Nanobody variants against a bacterial CoA-binding protein

The target is a bacterial CoA-binding protein: MIVLLPEGAARAADPVLEILKNNKVAVVGLSGKPWRASHEIAAYLKEHGYHTTGVNPNEKAVLGEKCYARLQDVPGPVEIVDIFRKAEDVPPVVDDAIAKGAKVIWMQLGIENRAAAEKALAAGMTVVMDACILVEHRKRLRELTSCA

The starting nanobody, numbered sequentially along the chain rather than by an antibody scheme: QVQLQESGGGLVQAGGSLRLSCAASGNIFYIIITGWYRQAPGKERELVASITVTGSTYYADSVKGRFTISRDNAKNTVYLQMNSLKPEDTAVYYCAAADASKDFSVVLSLDAVNYWGQGTQVTVSS

Predicted complex (target, then binder):
Amino acid sequence: MIVLLPEGAARAADPVLEILKNNKVAVVGLSGKPWRASHEIAAYLKEHGYHTTGVNPNEKAVLGEKCYARLQDVPGPVEIVDIFRKAEDVPPVVDDAIAKGAKVIWMQLGIENRAAAEKALAAGMTVVMDACILVEHRKRLRELTSCA
Amino acid sequence: QVQLQESGGGLVQAGGSLRLSCAASGNIFYIIITGWYRQAPGKERELVASITVTGSTYYADSVKGRFTISRDNAKNTVYLQMNSLKPEDTAVYYCAAADASKDFSVVLSLDAVNYWGQGTQVTVSS
Repeated sequence: MIVLLPEGAARAADPVLEILKNNKVAVVGLSGKPWRASHEIAAYLKEHGYHTTGVNPNEKAVLGEKCYARLQDVPGPVEIVDIFRKAEDVPPVVDDAIAKGAKVIWMQLGIENRAAAEKALAAGMTVVMDACILVEHRKRLRELTSCA
Repeated sequence: QVQLQESGGGLVQAGGSLRLSCAASGNIFYIIITGWYRQAPGKERELVASITVTGSTYYADSVKGRFTISRDNAKNTVYLQMNSLKPEDTAVYYCAAADASKDFSVVLSLDAVNYWGQGTQVTVSS
């Protein structure tokens, strides 16, 4: 897991915990196939109070909710852009995330693109690479739950 | 870094029931799918059932309607309730788990398994 903070960002003891307090997530590459990682992870986030929105031009609806062809088509604000794309396909998603005004780029496990990360950082975004958002949430579930 | 421990195997009459348990310990946060494989003498391991952390399930056709897989997230334990047991269900049952990946399946394929238990014998007599 690689975590990159933009210049001038406030320093927290656990920056991933602070990232996970944002609850508006766009899942880029969300699959309608229940056997795919993106589907299970989106279901997990929805189950744990995240407002999840799917972005995939090949999907009309996933998990009972409308999917959008492009990130710019998502209604309302997006805070975390959770990316299930090949590393070489990440840069256009970062461009869209910058235009959308997102706060965080999250590249899932096995996905790393330094050039895209540098671009996101230059735009003031926080970047996570090569990490599973479900795993990092499970590690911090106690800290993230306010009702327990 | 993950240890899987099976329990609940044994000898049972045909038509009977058993409940297998698989307790996970260690770096369990990386485990996304847990399931059961079985291997009868002279046969290959076959997937019986699997379950994800969100409760999505898969069953082999040979066990549908007779076996139920379930999960207790608080105990990090997966159960296999085996009802209407047949002599053909006689096998060593292995707990199996896969960690998080970019792309994984609710069908816990053999090549996706990262962790295996020691196995527990189930014998169904006629």

Nothing here was measured; all structures and effects on binding are computational predictions.

1. The Y30W+S105G variant is predicted to bind the target worse than the starting sequence. In the start, CDR1 residue Y30 lies against the target's helical V135 and K139 and hydrogen bonds to K139, while S105 in CDR3 only grazes the target's W35. The variant cannot be placed on the target with confidence, so it offers no new contacts to compare. Tryptophan is bulkier than tyrosine and lacks its hydroxyl, and glycine makes a loop more flexible. Either could be responsible, and the starting sequence remains the parent.

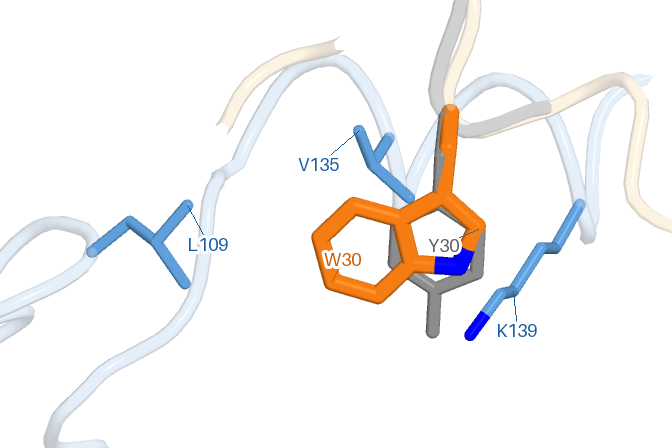
Y30W near the target's L109, V135 and K139, with the old side chain in gray, the new one in orange and target residues in blue. Here and below, any dashes link polar atoms that lie close in one sampled model; the discussion ignores those that don't recur across predictions.

2. The A100F variant is likely to bind about as well as the parent sequence. A100, in CDR3, rests on the target's C132, and the phenylalanine keeps that contact while reaching the target's A37, I41 and L109. Meanwhile V53 in CDR2 trades the target's L134 for E40. This mostly nonpolar patch evidently has room for a ring, but covering more of it brings no predicted gain, and the substitution is not kept.

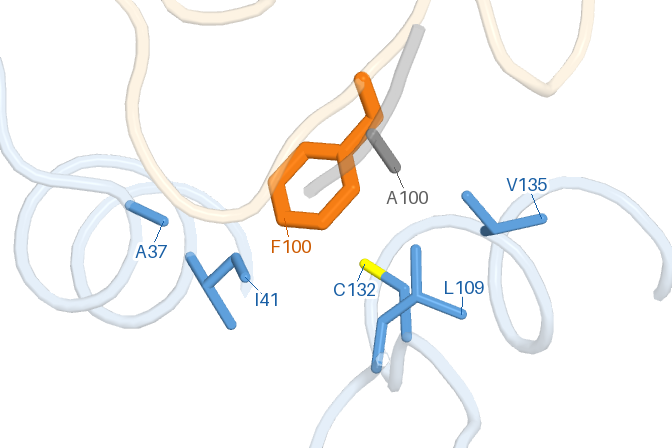
A100F with the target's A37, I41, L109, C132 and V135.

3. Y30W+I31Q+K102W is probably a much worse binder than the parent. No reliable binding geometry emerges. In the parent, Y30 engages the target's V135 and K139, the backbone of I31 hydrogen bonds to the target's R138, and K102 in CDR3 lightly brushes the target's A37 and L109. Glutamine could still make a backbone bond, though it puts a polar group in place of a nonpolar one, and tryptophan at 102 needs considerably more room than lysine. Y30W is shared with variant 1, which makes it a suspect without proving the case.

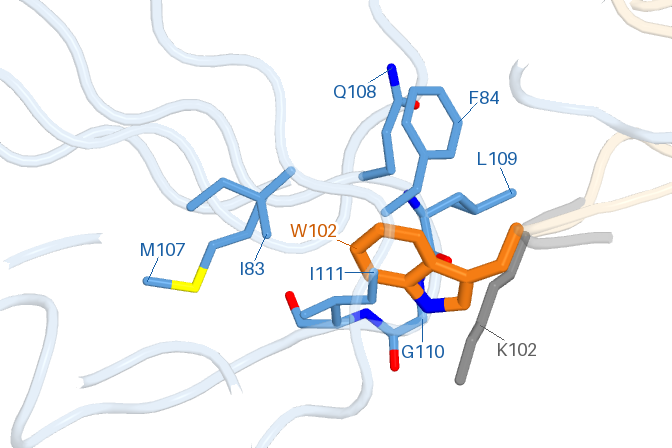
K102W, with the variant laid onto the parent's pose, among the target's I83, F84, M107, Q108, L109, G110 and I111.

4. For T52S+S101G, the predicted effect on binding is favorable. T52, in CDR2, both hydrogen bonds to and presses against E40 on a target helix. Serine keeps the bond and gives up the packing, which suggests that the hydroxyl is the useful part and the methyl dispensable. In CDR3, G101 makes the same glancing contact with the target's A37 and L109 that S101 did. The smaller residues may let the loops settle more comfortably, but the contacts show no clear source for the gain, and neither substitution can claim it alone. Both enter the parent sequence.

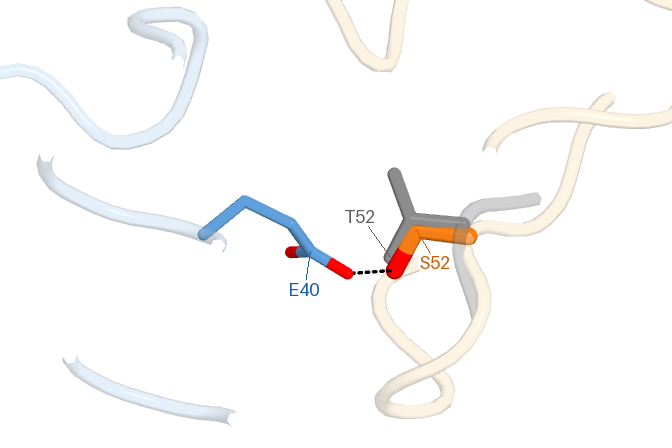
T52S beside the target's E40.

5. With I33A+S56N+V107R, the prediction is better binding than the parent. Position 33 in CDR1 has no consistent target contact as either residue. In CDR2, S56 only skims the target's E40, whereas the longer asparagine hydrogen bonds to the backbone of the target's P34. In CDR3, R107 just reaches the target's W35, which V107 did not steadily touch.

Backbone hydrogen bonds also appear at unchanged binder positions: V53 bonds to the target's E40, while F104 and V106 pair main chain to main chain with the target's A37 and W35, respectively. V53 loses its contact with the target's L134. I read this as a closer fit of CDR2 and CDR3 along the target's P34–R36 loop and the helix that follows. The credit belongs to the set, and all three substitutions are carried forward.

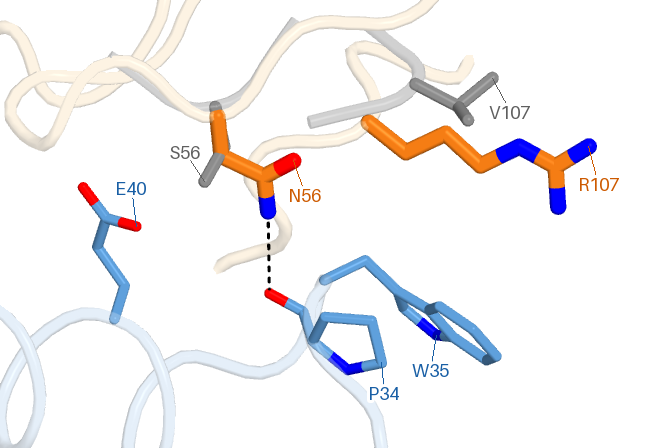
S56N and V107R with the target's P34, W35 and E40.

6. The I28V+I32W variant is likely to bind far less tightly than the parent sequence. Both positions are in CDR1, where I28 is marginally in touch with the target's R138 and I32 sits against the target's E40 and L134. The variant has no dependable modelled pose. An indole may be too large for the space that I32 fills, although the shortening at 28 could also contribute.

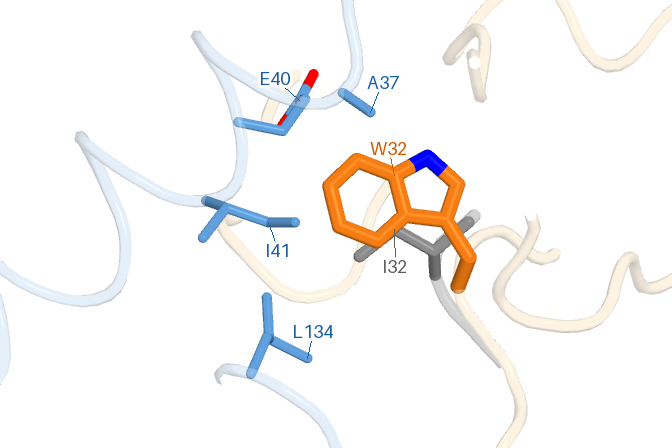
I32W with the target's A37, E40, I41 and L134.

7. T54R+S105T is probably a much weaker binder than the parent. In CDR2, T54 hydrogen bonds to the target's E40 through both backbone and side chain, and nestles against the target's E40, A43 and Y44. In CDR3, S105 by now hydrogen bonds to the backbone of the target's W35. The modelling finds no convincing placement for the variant. Arginine might seem a natural partner for a glutamate, but it probably cannot reproduce the short-range bonding and snug fit of threonine against this helix. This pair alone cannot settle which substitution is at fault.

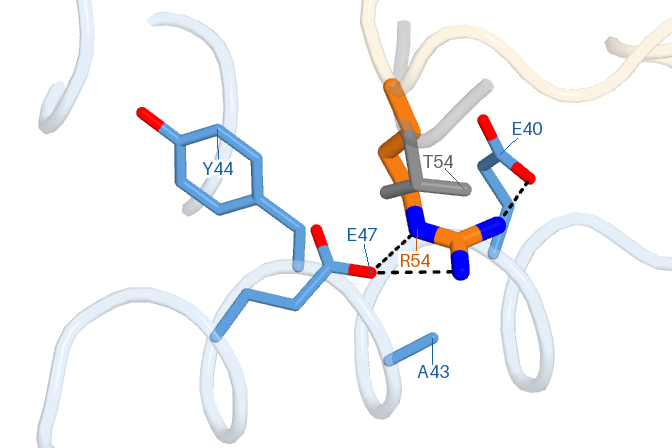
T54R with the target's E40, A43, Y44 and E47.

8. S105T on its own has a favorable predicted effect on binding. The serine's hydrogen bond to the backbone of the target's W35 disappears, and threonine touches that residue only lightly, so the contacts do not explain the improvement. One possibility is that a small β-branched residue steadies CDR3. S105T joins the parent sequence, and the result points to T54R as the likely problem in variant 7.

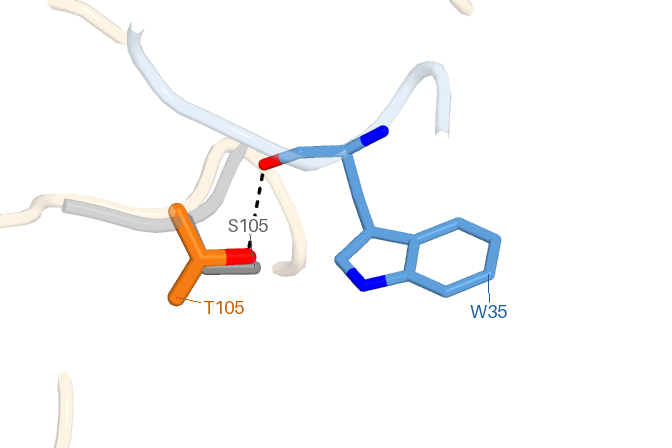
S105T beside the target's W35.

9. For N56D+F104M, the prediction is much worse binding than the parent. N56 bonds to the backbone of the target's P34, and F104 covers the target's A37, E40 and I41 while making a main-chain bond to A37. With both replaced, the pose is uncertain. Aspartate cannot donate a hydrogen bond to a backbone carbonyl, and it brings negative charge near the target's E40. Methionine stays hydrophobic but lacks the flat, rigid face of a ring. Either change could account for the loss.

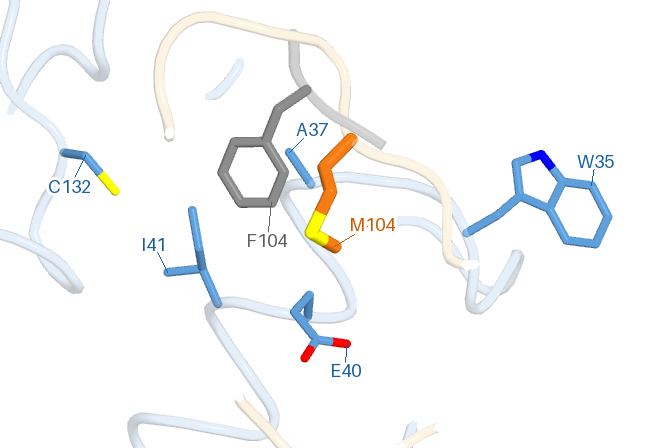
F104M with the target's W35, A37, E40, I41 and C132.

10. The I28T+L110K variant is likely to bind far less well than the parent sequence. Position 28 in CDR1 merely grazes the target's R138 before and after, and the binder's position 110 in CDR3 has no lasting target contact with either side chain. The visible change is at binder residue V53, which leaves the target's Y44 and picks up L134. Making these two hydrophobic positions polar may alter how the loops sit, so any effect appears indirect.

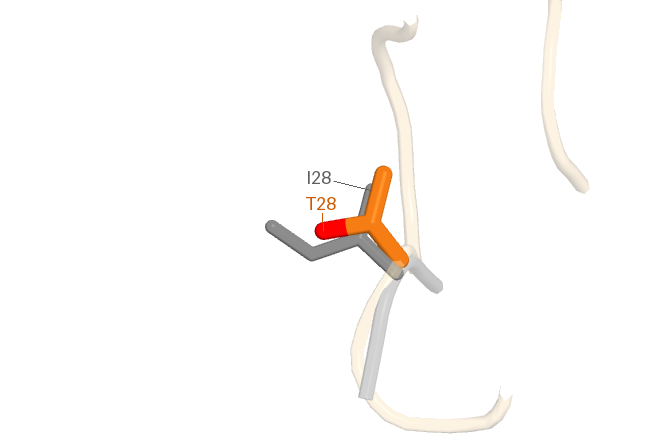
I28T, with no target residue close enough to be drawn.

11. I28T+S109D+L110K is probably a neutral change relative to the parent. T28 keeps the faint contact of I28 with the target's R138, and the binder's CDR3 positions 109 and 110 make no steady target contact before or after. Adding S109D thus seems to cancel the penalty seen in variant 10. The aspartate might offset the new lysine's charge, but the contacts offer no explanation. The parent is unchanged.

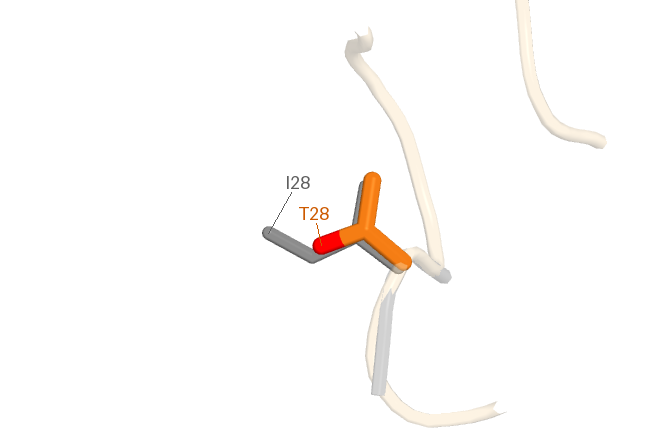
I28T in the I28T+S109D+L110K variant, with no target residue near enough to show.

12. For I28T alone, the predicted effect is strongly unfavorable. The slight contact with the target's R138 persists, but binder residue V53 again comes off the target's Y44. Isoleucine may help support the arrangement of the loops. If so, that need depends on context, since the same threonine is tolerated in variant 11.

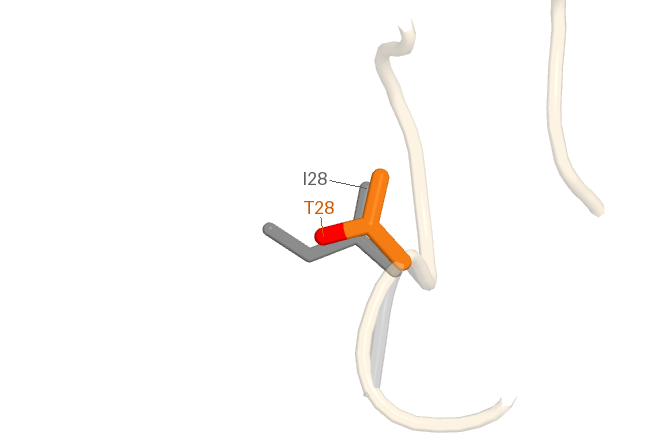
I28T as a single substitution, with no target residue within drawing range.

13. With S109D alone, binding is predicted to be about the same as for the parent. Neither serine nor aspartate at this CDR3 position holds a contact with the target. Its apparent benefit in variant 11 therefore looks specific to that combination, and it is not adopted.

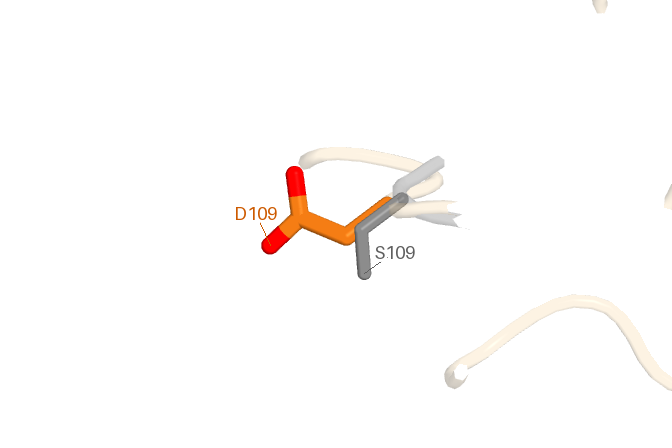
S109D, with no target residue close enough to appear.

14. The S52G+D103V variant is likely to bind much more weakly than the parent sequence. It yields no trustworthy pose. Glycine removes the hydroxyl that bonds to the target's E40, the group that serine preserved in variant 4. D103 in CDR3 formed a salt bridge with the target's R36 in the starting design, but in this parent it only brushes the target's R36 and A37. Valine still removes a complementary charge from that neighborhood, so both substitutions are plausible causes.

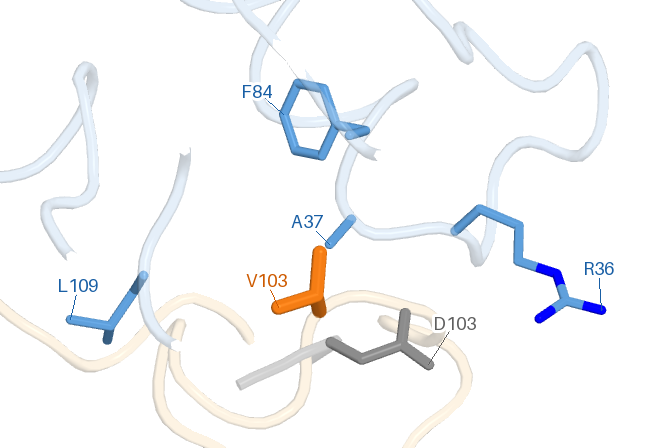
D103V with the target's R36, A37, F84 and L109.

15. L110K by itself is probably a worse binder than the parent. Neither side chain engages the target steadily, yet elsewhere in CDR3, K102 loses its packing on the target's G110 and F104 loses the target's I41. The leucine may help hold the loop in shape, although variant 11 shows that lysine can be accommodated alongside other changes.

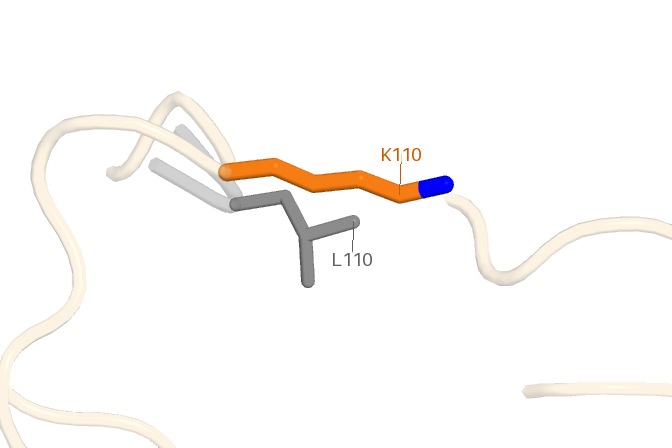
L110K in the binder, with no target residue near enough to be drawn.

16. The predicted effect of T105L is strongly unfavorable for binding. Leucine does pack against the target's W35, which threonine only skims, but the rest of the interface shifts. Binder residue N56 swaps its bond to the target's P34 backbone for one to E40, V53 loses the target's Y44, and K102 loses the target's G110. The larger side chain seems to buy a local contact at the expense of the fit of both CDR2 and CDR3.

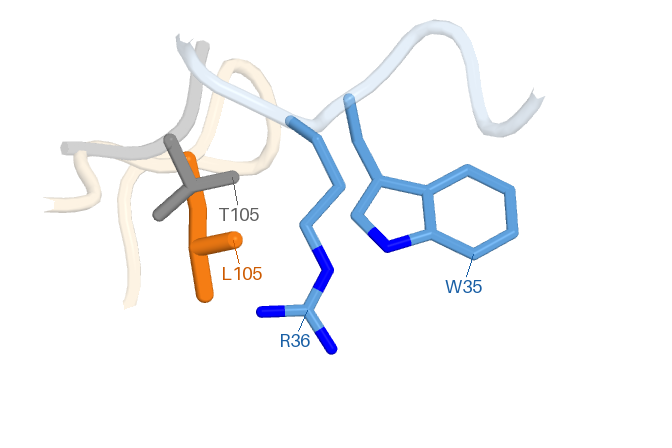
T105L with the target's W35 and R36.

17. For Y30E+T54A, the prediction is far worse binding than the parent. The variant cannot be confidently positioned on the target. Glutamate could in principle pair with the target's K139, but it has no ring to lay against V135 and K139 as Y30 does. Alanine loses the hydroxyl with which T54 bonds to the target's E40, and offers less surface to the target's A43 and Y44. Two well-connected positions change at once, so their shares cannot be separated.

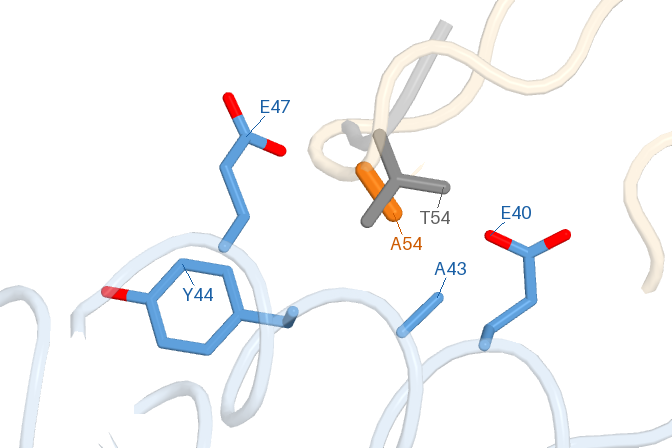
T54A with the target's E40, A43, Y44 and E47.

The best design overall is variant 8, which carries I33A+T52S+S56N+S101G+S105T+V107R. It has a confidently modelled interface and is predicted to bind far better than the start.

Its sequence is: QVQLQESGGGLVQAGGSLRLSCAASGNIFYIIATGWYRQAPGKERELVASISVTGNTYYADSVKGRFTISRDNAKNTVYLQMNSLKPEDTAVYYCAAADAGKDFTVRLSLDAVNYWGQGTQVTVSS

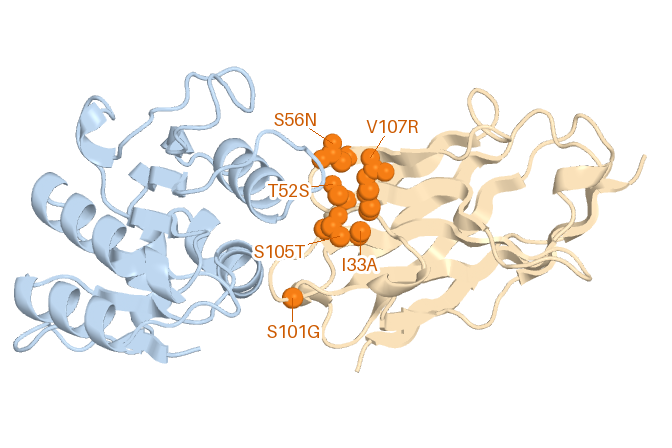
The whole final complex, with the target in pale blue, the binder in pale orange and the side chains that differ from the start as orange spheres.

The predictions favor a binder that surrounds the target's E40 with small, neutral hydrogen-bonding groups. In CDR2, that means hydroxyls at S52 and T54, V53 resting on the target's Y44, and an amide at N56 reaching the target's P34 backbone. In CDR3, they favor an aromatic F104 over the target's A37, E40 and I41, main-chain bonds from F104 and V106 to the target's A37 and W35, and a compact threonine at 105. V106 and R107 lie against the target's W35, and K102 against its G110. CDR1 holds the target's V135–K139 stretch through the rings of F29 and Y30 and backbone bonds from F29 and I31 to the target's R138.

They disfavor leucine at binder position 105 and, by inference, arginine at 54. Replacing Y30 or F104, enlarging I32, or removing the hydroxyls at 52 and 54 also looks risky, though each was tried only in combination. The binder's I28 and L110 are best left hydrophobic despite having little or no target contact. Extra hydrophobic contact at 100 or 105 brings no predicted gain, and the variants that lose V53's contact with the target's Y44 are all predicted to bind much worse.